Nanobody mutations against a Cylindrospermopsis transcriptional regulator

The target is a winged helix-turn-helix transcriptional regulator from Cylindrospermopsis: MPTSLHTTSYLMAQTFHALSDPIRIAVIELLRHRELCVCDLCNALGISQSKLSFHLKILKQTSLVVNRQEGRWIYYSLNLGQFQILEQYLQDIRVNSPVLPLTSFCE

The starting nanobody, numbered sequentially: DVQLQASGGGSVQAGGSLRLSCVASQNTSSFIVEGWYRQVPGSQRERVALIIFGGIDYAGSVEGRFTISRDNAKNSIYLQMNNLKPEDSAVYYCRAVRRRIYWGQGTQVTVSS

The predicted pose of the binder on its target:
Amino acid sequence: MPTSLHTTSYLMAQTFHALSDPIRIAVIELLRHRELCVCDLCNALGISQSKLSFHLKILKQTSLVVNRQEGRWIYYSLNLGQFQILEQYLQDIRVNSPVLPLTSFCE
Amino acid sequence: DVQLQASGGGSVQAGGSLRLSCVASQNTSSFIVEGWYRQVPGSQRERVALIIFGGIDYAGSVEGRFTISRDNAKNSIYLQMNNLKPEDSAVYYCRAVRRRIYWGQGTQVTVSS
Repeated sequence: MPTSLHTTSYLMAQTFHALSDPIRIAVIELLRHRELCVCDLCNALGISQSKLSFHLKILKQTSLVVNRQEGRWIYYSLNLGQFQILEQYLQDIRVNSPVLPLTSFCE
Repeated sequence: DVQLQASGGGSVQAGGSLRLSCVASQNTSSFIVEGWYRQVPGSQRERVALIIFGGIDYAGSVEGRFTISRDNAKNSIYLQMNNLKPEDSAVYYCRAVRRRIYWGQGTQVTVSS
């Protein structure tokens, strides 16, 4: 019995929701090269710190990014393990979804 | 490195229109952020209009009057400025972000009452 399947699907939906925003994708693209502090991200994106904080919260809640504090600065970086989980989910759909004989859910 | 060349500034009466252009030395589709800032002497540069990974964001003071657009074939972004007001007078800078921040040189916009 797959005890984690429902939980995995809910977390997966939240993670795809986090990715479905241009600002959040831009944050991810900026972080591909190195970790950046909140100030660097604000400057690069041209948005306010409060607007950026909203998006970082969403990315952090879904574990797409992690942060660390160094002195008074908070640095963000990608969580590549979470990206591997997304990759595995999509790969499983592509590889393990054979077309089966007709079964109707409209009865 | 990316070089940005801004043009299209000039003098216009209030209510008039101008179109700014910014040509990049490389393909503009690879920028994470691109757009326009403006500056009056003695003030910081302020955001005017941005394209953030395909999403468009305007400063409240210009929304409905200004339109940012991109022409990938010409490696260019544009700022169409309609219903110009004296408070829109500033030096306008194009800006792009990839692995670093790139600025164009400014182009002066002067709106007389």

All structures and binding outcomes here are computed, and none has been measured.

Problem: The starting nanobody is the baseline. Its CDR3 residue Ile101 grazes target Asn43. What does I101P do?

Solution: The mutant ranks lower and has no reliable pose. Proline may distort the loop by restricting its backbone.

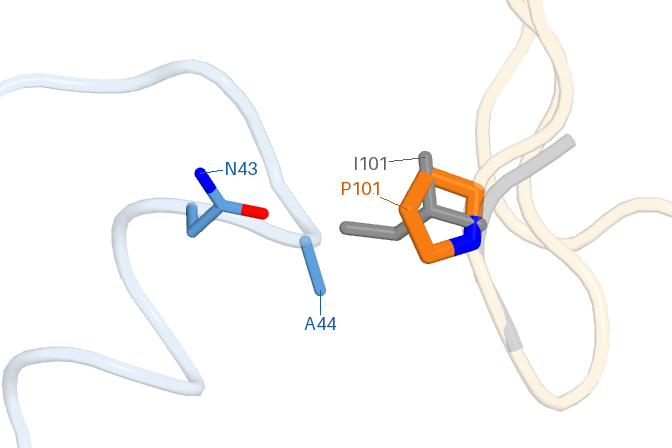
I101P near target Asn43 and Ala44, with the old side chain gray, the new one orange and target residues blue. The close-ups each come from a single predicted structure, whose polar contacts are dashed; only those that persist from model to model count as bonds in the text.

Problem: Asp57 in CDR2 forms a salt bridge with target Lys51. How does D57W fare?

Solution: It is predicted to be strongly deleterious, leaving the binding mode uncertain. Tryptophan removes the charge, but its large ring may be the greater difficulty.

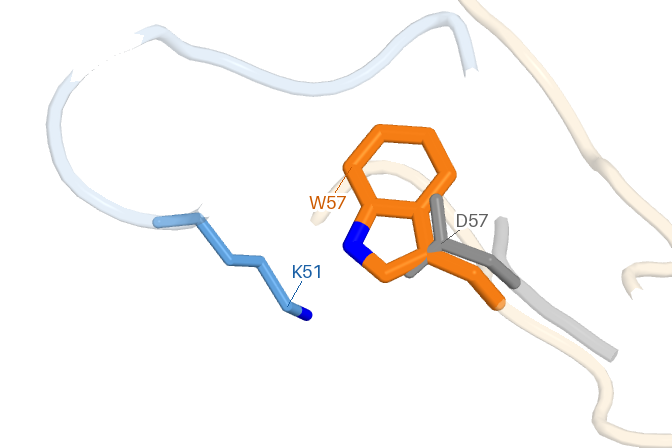
D57W beside target Lys51.

Problem: In CDR2, Phe53 rests against target Pro22, Ile25 and Glu29, while Gly55 brushes Pro22. In CDR3, Arg95 hydrogen-bonds to the target backbone at Asn43 and Ala44. What happens with F53R, G55S and R95F together?

Solution: The mutant ranks far lower, with no dependable pose. It puts charge on a largely nonpolar patch and removes a hydrogen-bond donor, but the blame cannot be divided.

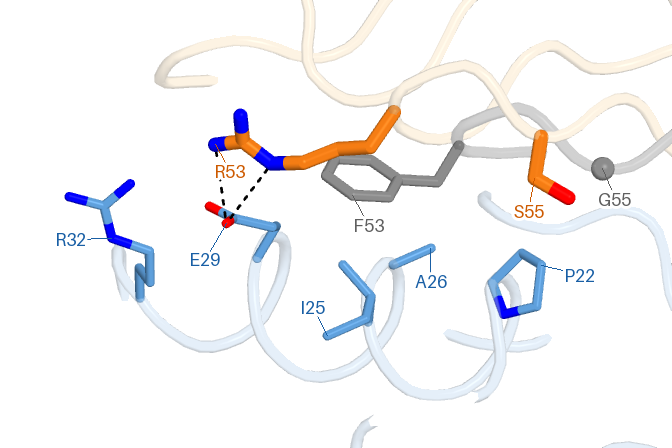
F53R and G55S with target Pro22, Ile25, Ala26, Glu29 and Arg32.

Problem: Arg99 in CDR3 lies against target His33. What is the effect of R99H?

Solution: The change is predicted to be neutral, so the baseline stays. Histidine only skims target His33 and Arg34, suggesting that close packing here matters little.

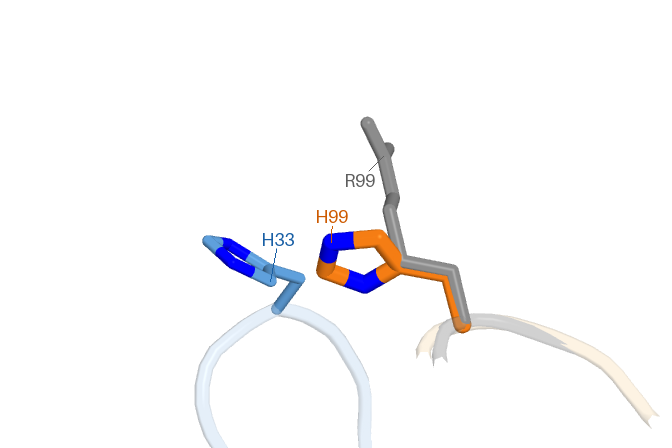
R99H next to target His33.

Problem: How does R95L, at the arginine bonded to the backbone of target Asn43 and Ala44, affect the nanobody?

Solution: It is expected to hurt badly, and no convincing complex emerges. Arginine can donate hydrogen bonds to the carbonyls exposed at a helix end. Neither leucine nor the earlier phenylalanine has a side chain that can.

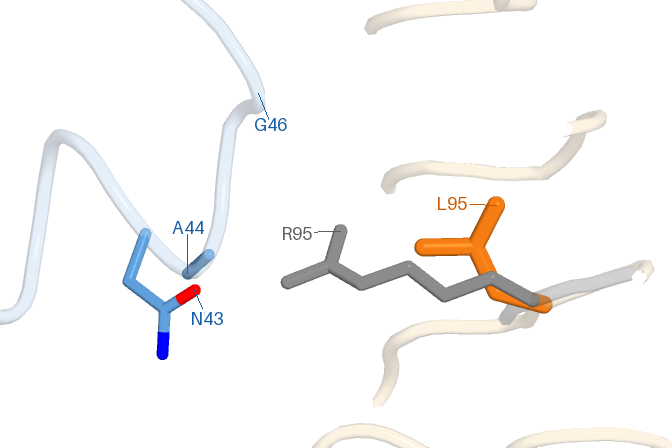
R95L laid onto the baseline pose, with target Asn43, Ala44 and Gly46.

Problem: Ile32 in CDR1 sits on target Ala26, Glu29 and Leu30, along one helix face. Where does I32P rank?

Solution: It ranks lower. Proline reaches the same three residues, so the contacts do not explain the drop. Its compact ring may cover them less well or strain the loop.

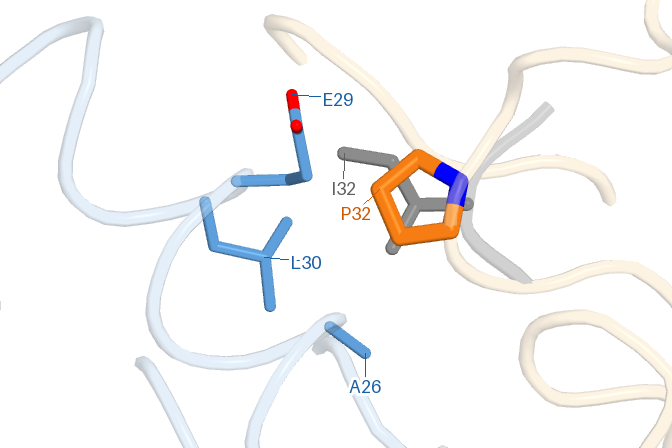
I32P against target Ala26, Glu29 and Leu30.

Problem: Val33 in CDR1 contacts target Leu45. What follows from V33I, which adds one carbon?

Solution: The mutant is predicted to bind much more weakly, and its placement is unreliable. Both residues are hydrophobic and branched, so the likely cause is a lack of room.

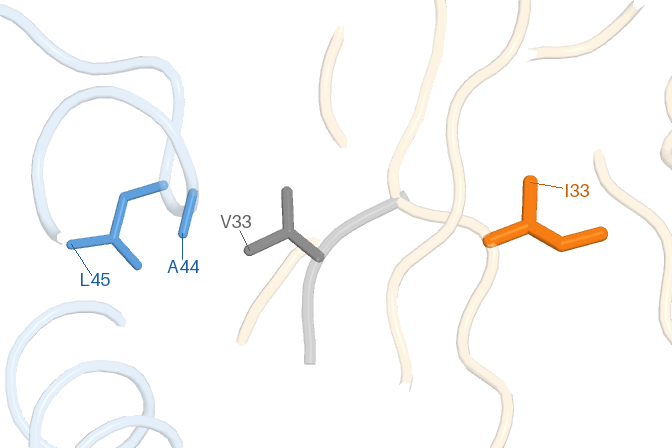
V33I superimposed on the baseline pose, near target Ala44 and Leu45.

Problem: In CDR2, Ile52 contacts target Ile23, Phe53 covers the patch around Pro22, and Asp57 pairs with Lys51. What comes of combining I52L, F53Y and D57G?

Solution: This mutant ranks far below the baseline and lacks a trustworthy pose. Altered branching, an added hydroxyl or a looser backbone could each contribute.

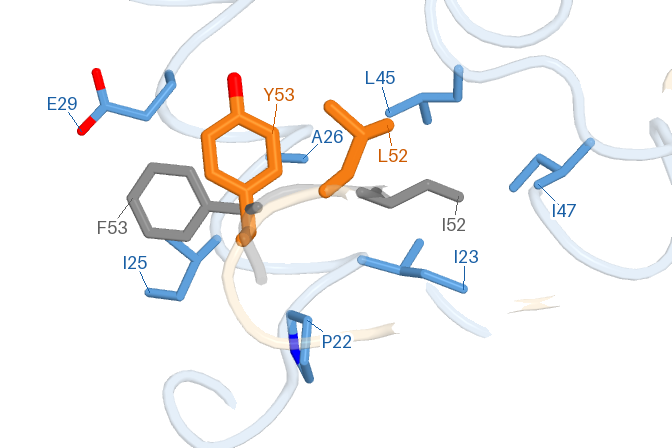
F53Y and I52L laid onto the baseline pose, with target Pro22, Ile23, Ile25, Ala26, Glu29, Leu45 and Ile47.

Problem: Ile101 makes only glancing contact with target Asn43. How does I101F compare?

Solution: It is expected to hurt greatly, with no clear binding mode. So light a contact hardly explains this. As proline also ranks lower, isoleucine may support the shape of CDR3.

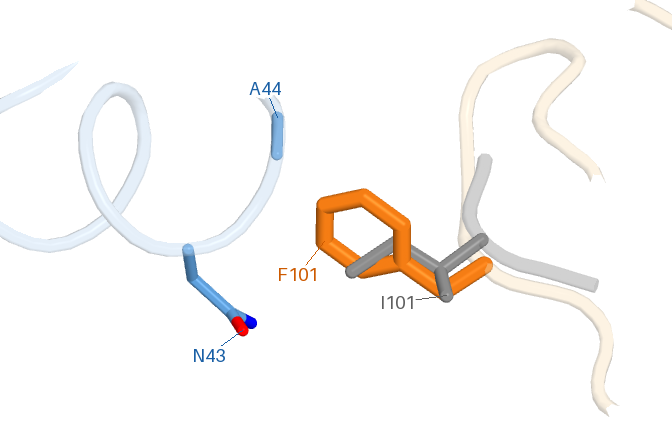
I101F placed on the baseline pose, near target Asn43 and Ala44.

Problem: Ile56 in CDR2 has no consistent contact with the target. What does I56L do?

Solution: It is predicted to be beneficial and becomes the baseline. Leucine makes no consistent contact either, so the gain may be indirect, perhaps through the conformation of CDR2.

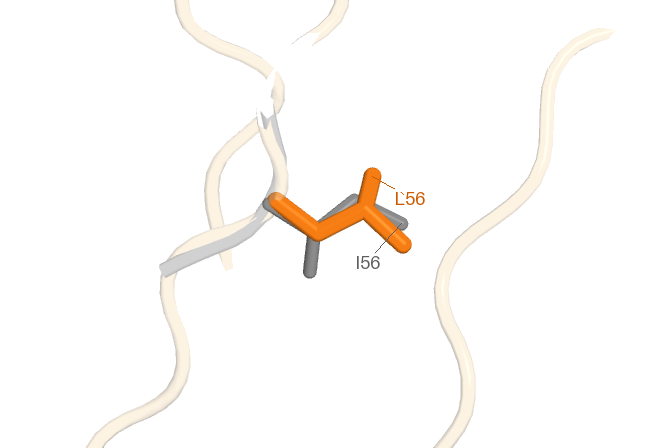
I56L, with no target residue close enough to draw.

Problem: In this baseline, Phe53 lies across target Pro22, Ile25, Ala26 and Glu29. How does F53M fare?

Solution: The mutant is predicted to bind more tightly, and F53M joins I56L in the baseline. Methionine meets the same four residues. Its flexible, nonpolar chain may follow the helix surface better than a rigid ring.

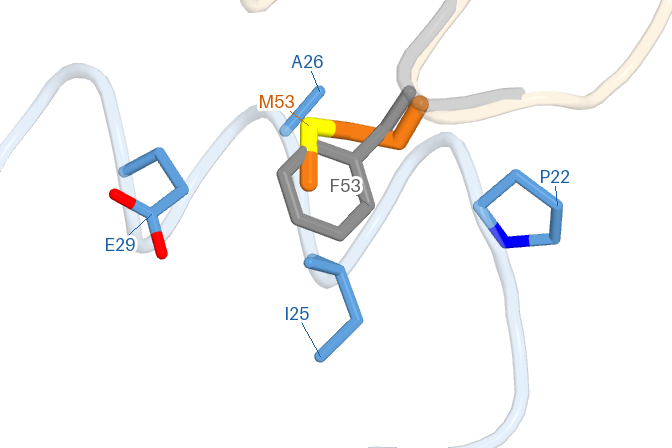
F53M against target Pro22, Ile25, Ala26 and Glu29.

Problem: Ile32 contacts target Ala26, Glu29 and Leu30, Val33 contacts Leu45, and Arg98 in CDR3 brushes Leu30 and His33. What do I32M, V33L and R98L do together?

Solution: They are predicted to be highly deleterious, and the pose becomes uncertain. Crowding at position 33 would fit the V33I result, though any of the three could be responsible.

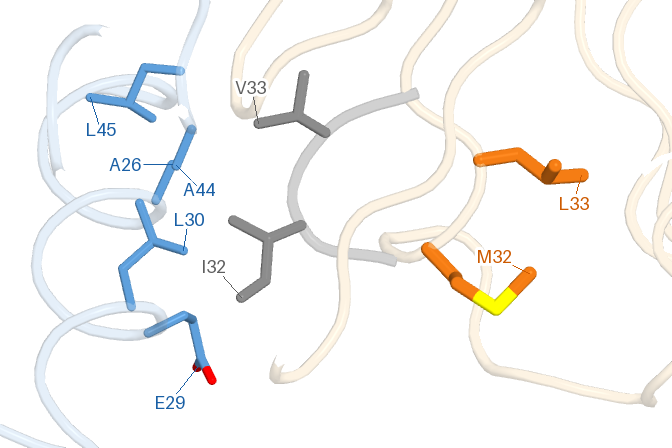
I32M and V33L overlaid on the baseline pose, with target Ala26, Glu29, Leu30, Ala44 and Leu45.

Problem: Arg98 lightly touches target Leu30 and His33. What about R98S alone?

Solution: It ranks much lower, without a credible pose. The arginine's faint contacts do not account for such a large loss in this baseline.

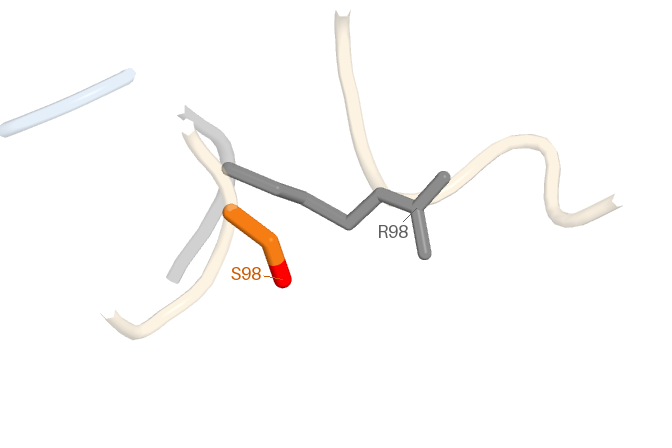
R98S laid onto the baseline pose, with no target residue close enough to draw.

Problem: Glu34 in CDR1 makes no lasting contact with the target. What is the effect of E34L?

Solution: The ranking is about the same, and the mutation is not kept. Leucine also makes no lasting contact, which probably explains why the charge is dispensable.

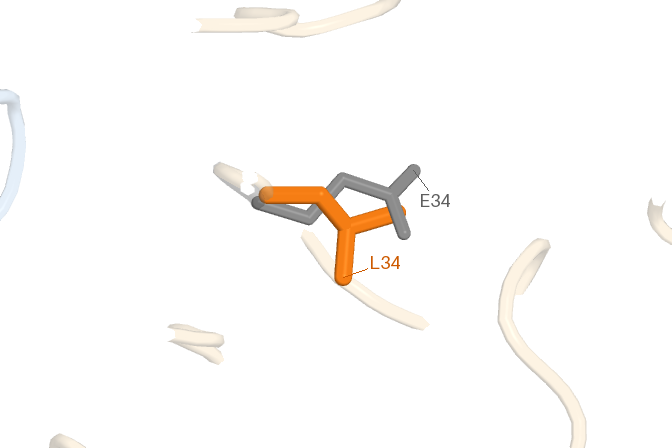
E34L, with no target residue near enough to show.

Problem: Ile52 contacts target Ile23, while in CDR3 Val97 rests on Ala44 and Ile101 grazes Asn43 and Ala44. How do I52V, V97I and I101V fare as a set?

Solution: They are expected to hurt severely, and no reliable complex is found. Each removes or adds just one carbon, which suggests a close fit at one or more of these sites.

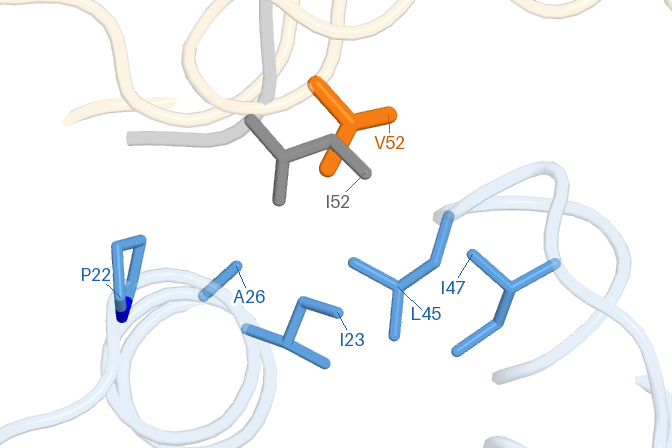
I52V with target Pro22, Ile23, Ala26, Leu45 and Ile47.

Problem: Thr28 in CDR1 has no steady target contact, Gly55 brushes target Pro22, and Arg98 grazes Leu30 and His33. What happens with T28I, G55L and R98S?

Solution: The mutant ranks higher, and all three mutations enter the baseline. Leu55 nestles against target Pro22 and Ile23, Ile28 has no steady contact, and Ser98 still grazes Leu30 and His33. The salt bridge from Asp57 to target Lys51 disappears.

The added hydrophobic contact is a plausible source of the gain, although G55L is never tested alone. R98S ranks much lower by itself, so its effect appears to depend on the accompanying mutations.

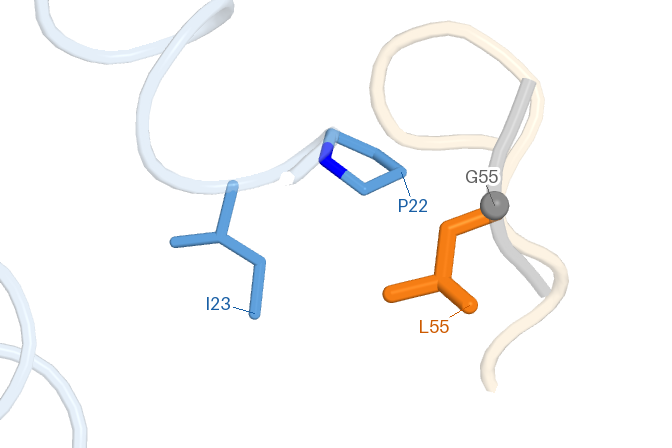
G55L beside target Pro22 and Ile23.

The best design carries T28I, F53M, G55L, I56L and R98S. It ranks far above the start, with moderate confidence in its predicted interface: DVQLQASGGGSVQAGGSLRLSCVASQNISSFIVEGWYRQVPGSQRERVALIIMGLLDYAGSVEGRFTISRDNAKNSIYLQMNNLKPEDSAVYYCRAVSRRIYWGQGTQVTVSS

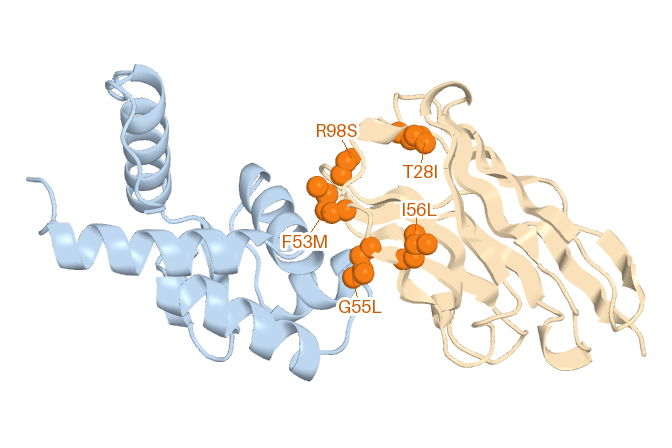
The final complex, with the target pale blue, the nanobody pale orange and the mutated side chains as orange spheres.

For this target, the predictions favor nonpolar side chains along the helix from Pro22 to Leu30. On the nanobody, that means branched Ile32 and Ile52, flexible Met53 and probably Leu55. Around target Asn43 to Gly46, they favor small Val33 and a hydrogen-bond donor like Arg95, with Val97 and Leu50 supplying further packing. Leu56 and Ile101 are preferred despite little or no direct contact.

Nanobody positions 34 and 99 tolerate the replacements tried, and the salt bridge to target Lys51 appears optional. The predictions argue against proline at 32 or 101, extra bulk at 33, large rings at 57 or 101, a nonpolar residue at 95, and serine at 98 on its own.